Our target was the alkali light chain of myosin from Pancrustacea, a member of the EF-hand protein family. The site we will look at spanned several of its helices and the loops between them, mixing hydrophobic side chains with charged ones.

The target sequence, possibly a single domain, was: MLRAIHGANFVFSIYDFEGNGTVDAVNLGDMLRALNLNPTLATIEKLGGTKKKNEKKLKVDEFLPIYSQVKKDKEQGNFDDFLEALKLYDKEENGTMMAAELAHTLLSLGERLSDVETDQVIADCLDKEDDEGFVPYEPFLKKMMA

The starting design, a three-helix minibinder of 71 residues, was: MSREERRRRRRSRRVLGRLDRDELIIFRHLLLAQFVAALREPGISAAEAVEAVLESAYRFLEAVERRRARQ

Modelled complex:
Amino acid sequence: MLRAIHGANFVFSIYDFEGNGTVDAVNLGDMLRALNLNPTLATIEKLGGTKKKNEKKLKVDEFLPIYSQVKKDKEQGNFDDFLEALKLYDKEENGTMMAAELAHTLLSLGERLSDVETDQVIADCLDKEDDEGFVPYEPFLKKMMA
Amino acid sequence: MSREERRRRRRSRRVLGRLDRDELIIFRHLLLAQFVAALREPGISAAEAVEAVLESAYRFLEAVERRRARQ
């Protein structure tokens, strides 16, 4: 879809710090994640991602094929992978986790950012806590990934 | 927390408050994907996961800031 290609160019332009048509390959993983993809670390390294700054630069014509390849191999099906990761915190195996654990992890980020911006990013995605402090994590993930 | 870290945080908060709708959507996708990836690491603590998410967040916000400075 034309929007998907437009989004990839937009993300590339954000990470093109020098404005010269290149990005540092250390950012490849985060660029793909910003485009709602979830490549493994092994895939990122195989496709040219680096661990250190200033080792490799990528041009947009090198990035777009990488994006297309990962998009074909890893799509929204990774929602199940996110669910499996959060299930590690679901001790009662009932589709909920303690809001305190989720909120402490993400609100530590929010404490370092303003309360208003944190509400824009996270709070709209959280459902109301039950009487014991638990929230359903599947609706949370659906909202975060929309 | 160091003086450099406090400065980085203040700059990032200013940028975050000015993200447009498309930038905010991208920011949410990045945070979620990085948070879940960090949680899948064997033996990782909640604190370590938060630090990974924060670094990705700061890099993105700094990238947006630099892009806007060129305009």

Every structure and every change in binding that follows was computed, and none was confirmed by measurement. Each variant mutated the binder, building on the best design so far.

We begin in the third helix with R70K: a worse binder, by prediction. The arginine had hydrogen-bonded to the backbone of target D16 and rested against target G19. Lysine bonded instead to the backbone of target F17 and E18, while binder F35 and L54 each lost a hydrophobic contact. Keeping the positive charge was apparently not enough.

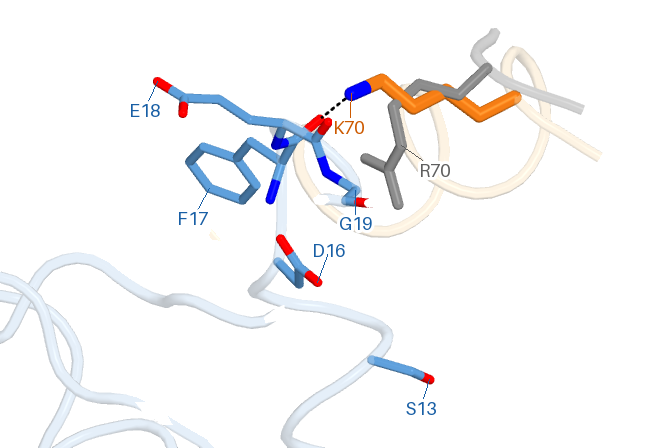
R70K beside target D16, F17, E18 and G19, with the old side chain in gray, the new one in orange and the target's residues in blue. In every panel, a dashed line is a polar contact in that particular model; the description keeps to bonds found in a majority of the models.

Against the best design so far, still the starting one, R13G likely tied on predicted binding. This first-helix arginine had leaned on target R112 and L113, whereas glycine only grazed the surface. Binder R9 picked up target L113 and no longer held its charge close to target R112, which may have compensated.

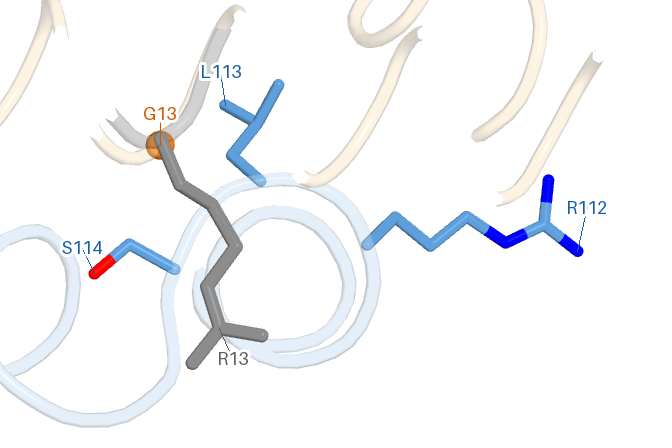
R13G with target R112, L113 and S114.

R70S was a predicted loss for binding. Serine made no lasting contact with the target loop, and binder L39 also let go of target Y89. Taken with the lysine result, this suggested that the loop suited arginine's long reach and its guanidinium group, which can donate several hydrogen bonds to backbone carbonyls.

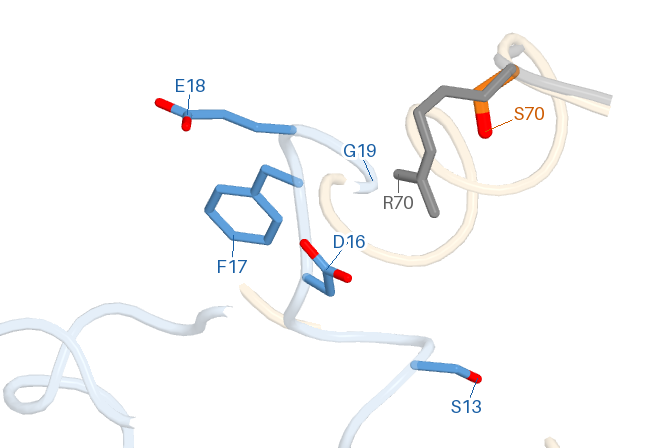
R70S with target S13 and D16 through G19.

Incorporating L30R/V50L/R66K was expected to reduce affinity sharply. In the second helix, L30 had lain against target D30. In the third, V50 had met target T105 and S108, and R66 had met target F17. The mutated binder could not be placed reliably on the target, so we have no new contacts to read and cannot blame any one mutation.

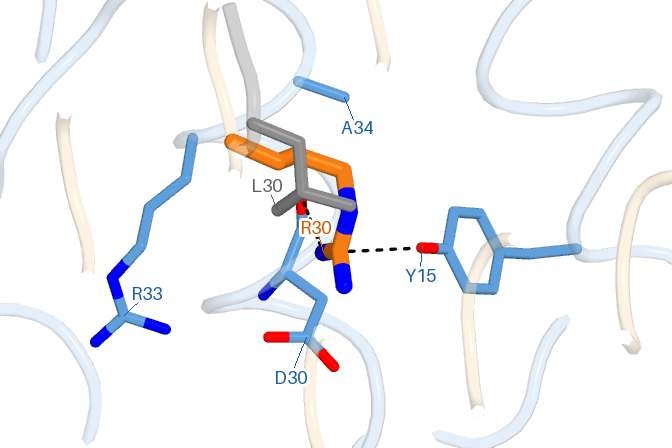
L30R with target Y15, D30, R33 and A34.

For H29E/L30Y/R66E, the computed effect on binding was strongly unfavorable. Binder H29, in the second helix, had sat against target A34 and N36, and again no trustworthy arrangement of the complex emerged. Both triple variants enlarged binder residue 30, so crowding there was one possibility, but both also replaced binder R66, and neither isolated a cause.

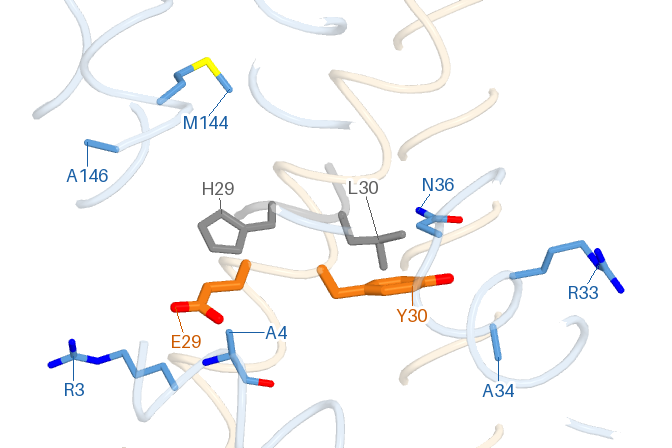
H29E/L30Y with target R33, A34, N36, M144 and A146.

Taken on its own, A33G appeared to favor binding in the prediction, and it was carried forward. This second-helix alanine had pressed on target R33, while glycine only brushed target R33, N38 and F82. Its neighbors gained contacts: binder Q34 hydrogen-bonded to target R33, binder L30 reached target A34, and binder V36 reached target A85. Glycine usually costs a helix some stability, but here losing a methyl group may have let the helix settle closer.

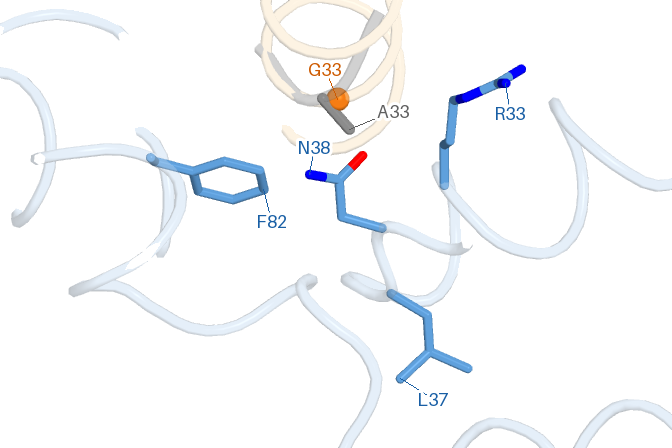
A33G with target R33, L37, N38 and F82.

Next came I26V: a better binder, as modelled, and also kept. Isoleucine, early in the second helix, had touched target F10, V11 and A34. Valine, one carbon smaller and still branched and hydrophobic, held only the first two. It may have fitted more comfortably, but the contacts alone did not explain the gain.

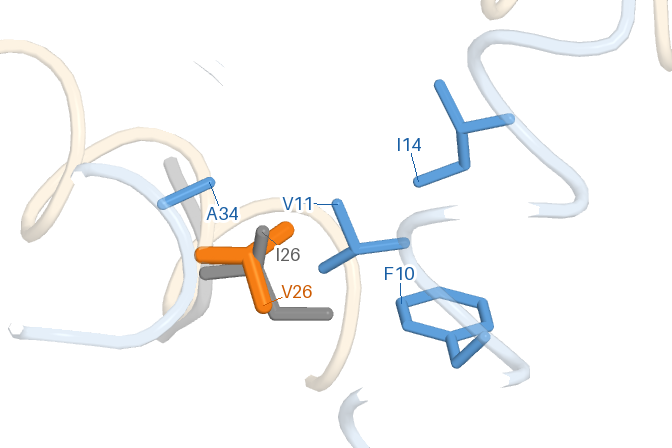
I26V with target F10, V11, I14 and A34.

Against the best design so far, now carrying I26V/A33G, H29R likely tied on computed binding. In that design, the histidine had hydrogen-bonded to target N36 and to the backbone of target A34, M145 and A146. Arginine kept only the bond to target A146, yet still lay against target A34 and N36. The full network therefore seemed dispensable, although histidine stayed.

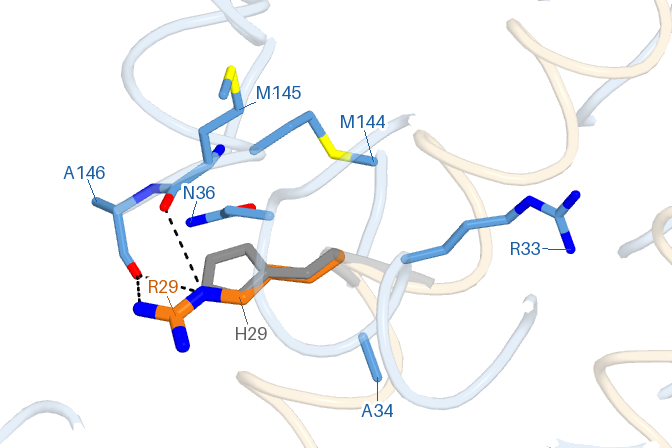
H29R with target A34, N36, M145 and A146.

V36F was binding-neutral in the prediction. This second-helix valine had nestled against target F82 and A85, and phenylalanine kept both while adding target D81. Elsewhere, binder F27 gained target V121, but binder L39 and V50 lost target Y89 and T105. The larger ring seemed to trade contacts without improving the overall fit.

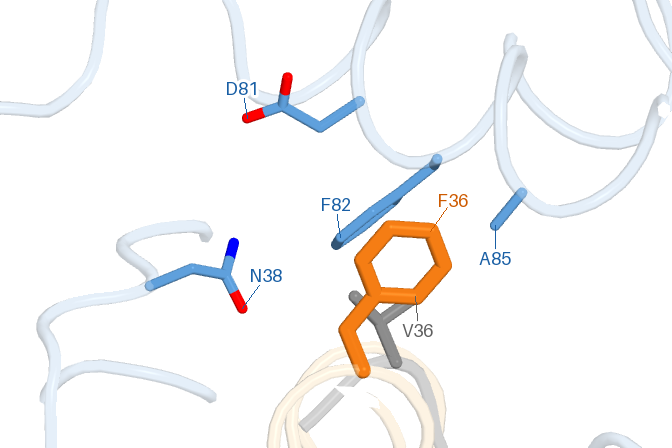
V36F with target D81, F82 and A85.

Incorporating L32V was not expected to alter affinity appreciably. From the middle of the second helix, leucine had reached a hydrophobic cluster of target F82, L141, M144 and M145. The shorter valine touched only the methionines. New contacts, including binder L31 with target I122, may have made up the difference.

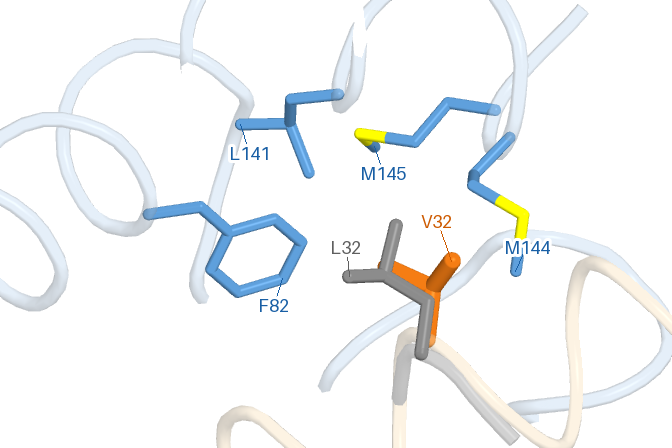
L32V with target F82, L141, M144 and M145.

For V53L, the modelled effect on binding was essentially nil. The third-helix valine had rested on target L109, while leucine only skimmed target L106. Farther off, binder R13 gained a salt bridge to target E117 and lost a hydrogen bond to the backbone of target L113. A larger hydrophobic side chain had brought no closer packing at this position.

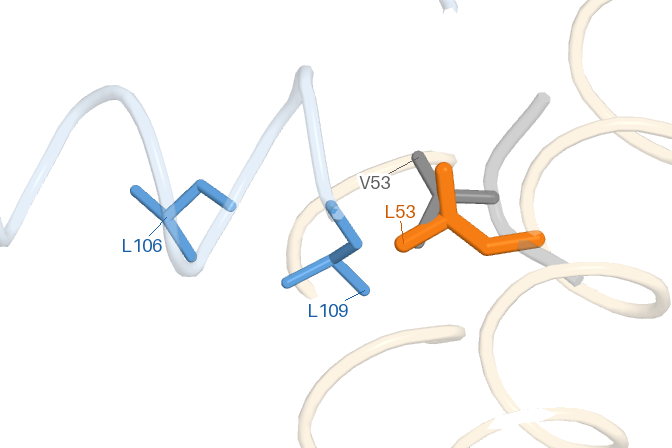
V53L with target L106 and L109.

By itself, V36Y appeared to leave predicted binding unchanged. Tyrosine kept valine's contact with target F82, gave up target A85, reached target G77 and hydrogen-bonded to target D81. As with phenylalanine, there seemed to be room for a ring. A new hydrogen bond can bring little when both partners must give up water to form it.

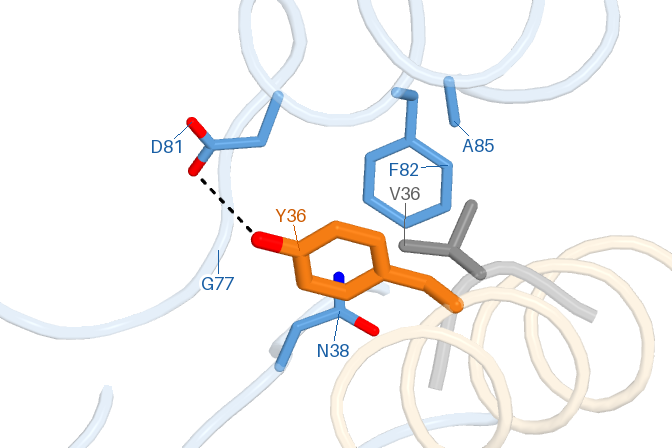
V36Y with target G77, D81, F82 and A85.

Then L32N: no real change in computed binding. Of leucine's four hydrophobic partners, asparagine retained only target M144, but it also hydrogen-bonded to that residue's backbone. Binder F35 and L39 gained target L102 and L86, respectively. We might have expected a penalty for a polar side chain here, and these additions perhaps offset it.

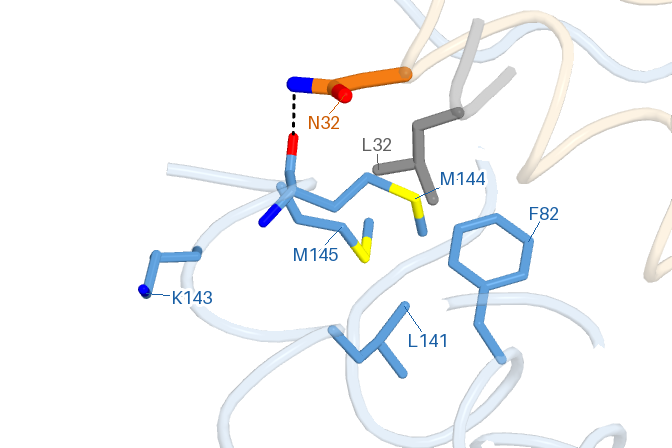
L32N with target F82, L141, M144 and M145.

Against the best design so far, still I26V/A33G, D22E/Q34R/R59V likely won on predicted binding, and all three mutations were kept. In the second helix, the longer E22 preserved aspartate's contact with target F10 and added a hydrogen bond to target H6. In the third, V59 settled against target F17, which arginine had hardly reached, giving that ring a hydrophobic partner.

Binder R34, however, exchanged glutamine's hydrogen bond to target R33 for a contact that put two positive charges close together. Elsewhere, binder R40 met target D81 and binder V64 met target I14. Because the mutations arrived together, we cannot say which helped, or whether one was a cost that the others outweighed.

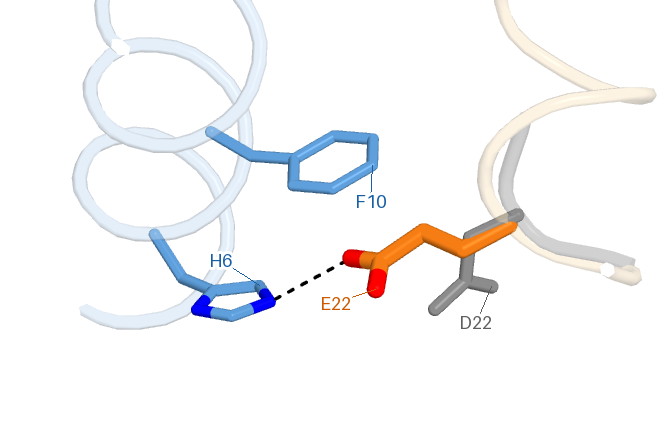
D22E with target H6 and F10.

L32I/V36M/F60M was predicted to be binding-neutral. Binder I32 kept target L141 and M144 but lost target F82 and M145, while binder M36 held target F82 and swapped target A85 for L86. In the third helix, M60 retained target Y15 but lost phenylalanine's contact with target I14. All three side chains remained hydrophobic, which may be why the combination was tolerated.

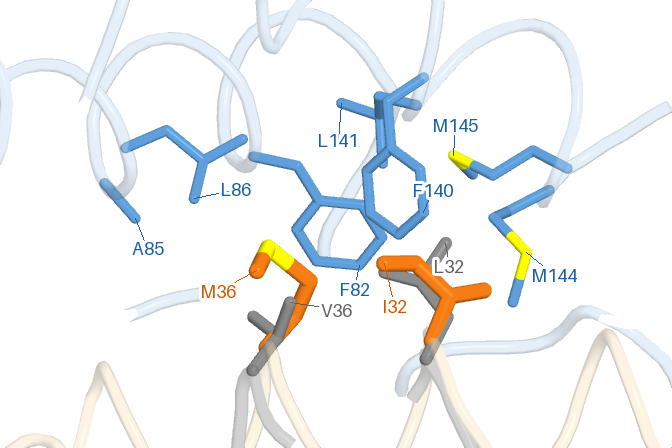
L32I/V36M with target F82, A85, L86, L141, M144 and M145.

Incorporating A46M was expected to leave affinity about where it was. This third-helix alanine had scarcely met target T105, and methionine lay against both target T105 and Y89. Meanwhile, binder R40 lost its packing with target D81 and binder V59 lost target F17, possibly cancelling the local gain.

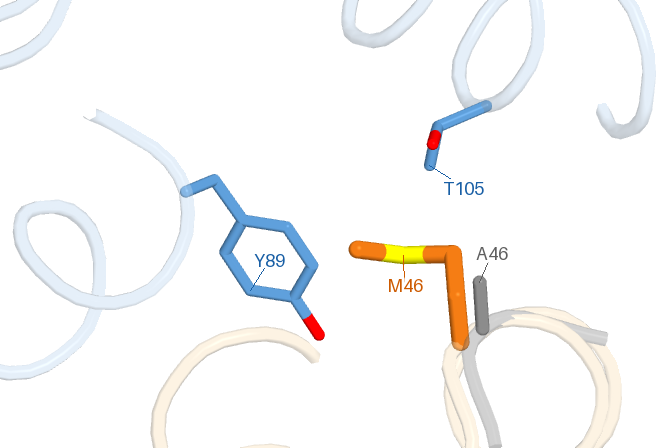
A46M with target Y89 and T105.

The best design overall therefore carried D22E/I26V/A33G/Q34R/R59V. It was predicted to bind far better than the starting design, and its interface was modelled with confidence.

Its sequence was: MSREERRRRRRSRRVLGRLDREELIVFRHLLLGRFVAALREPGISAAEAVEAVLESAYVFLEAVERRRARQ

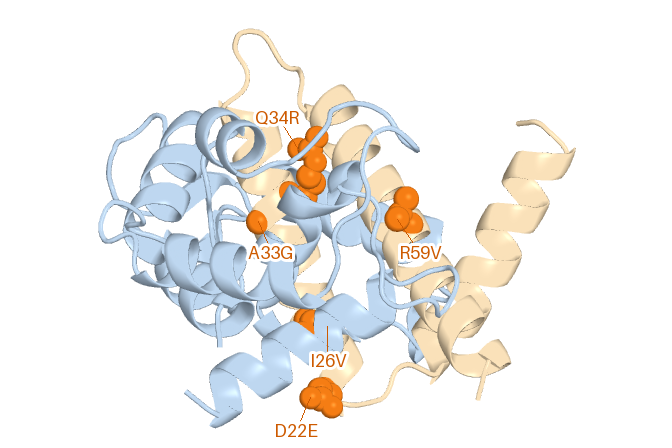
The whole final complex, with the target in pale blue, the binder in pale orange and the side chains that differ from the start as orange spheres.

So what did this target want from a binder? The predictions favored a largely hydrophobic second helix, with V26 against target F10 and V11, L32 among target F82, L141, M144 and M145, F35 against target T105 and L106, and V36 against target F82 and A85. The third helix added L54 against target L109 and L113, and V59, F60 and A63 across target I14, Y15 and F17. Polar links completed the interface, including binder E22 to target H6, binder R40 to target D81 and binder R70 to the backbone of the target loop.

The clearest predicted preferences were for glycine over alanine at binder position 33, valine over isoleucine at 26, and arginine at 70. Binder E22, R34 and V59 were supported only as a set. Positions 32 and 36 accepted varied side chains, and extra bulk at 36, 46 or 53 brought no computed gain. The predictions argued against lysine or serine at 70, and most strongly against the two combinations that enlarged binder L30 and replaced binder R66 alongside a third mutation.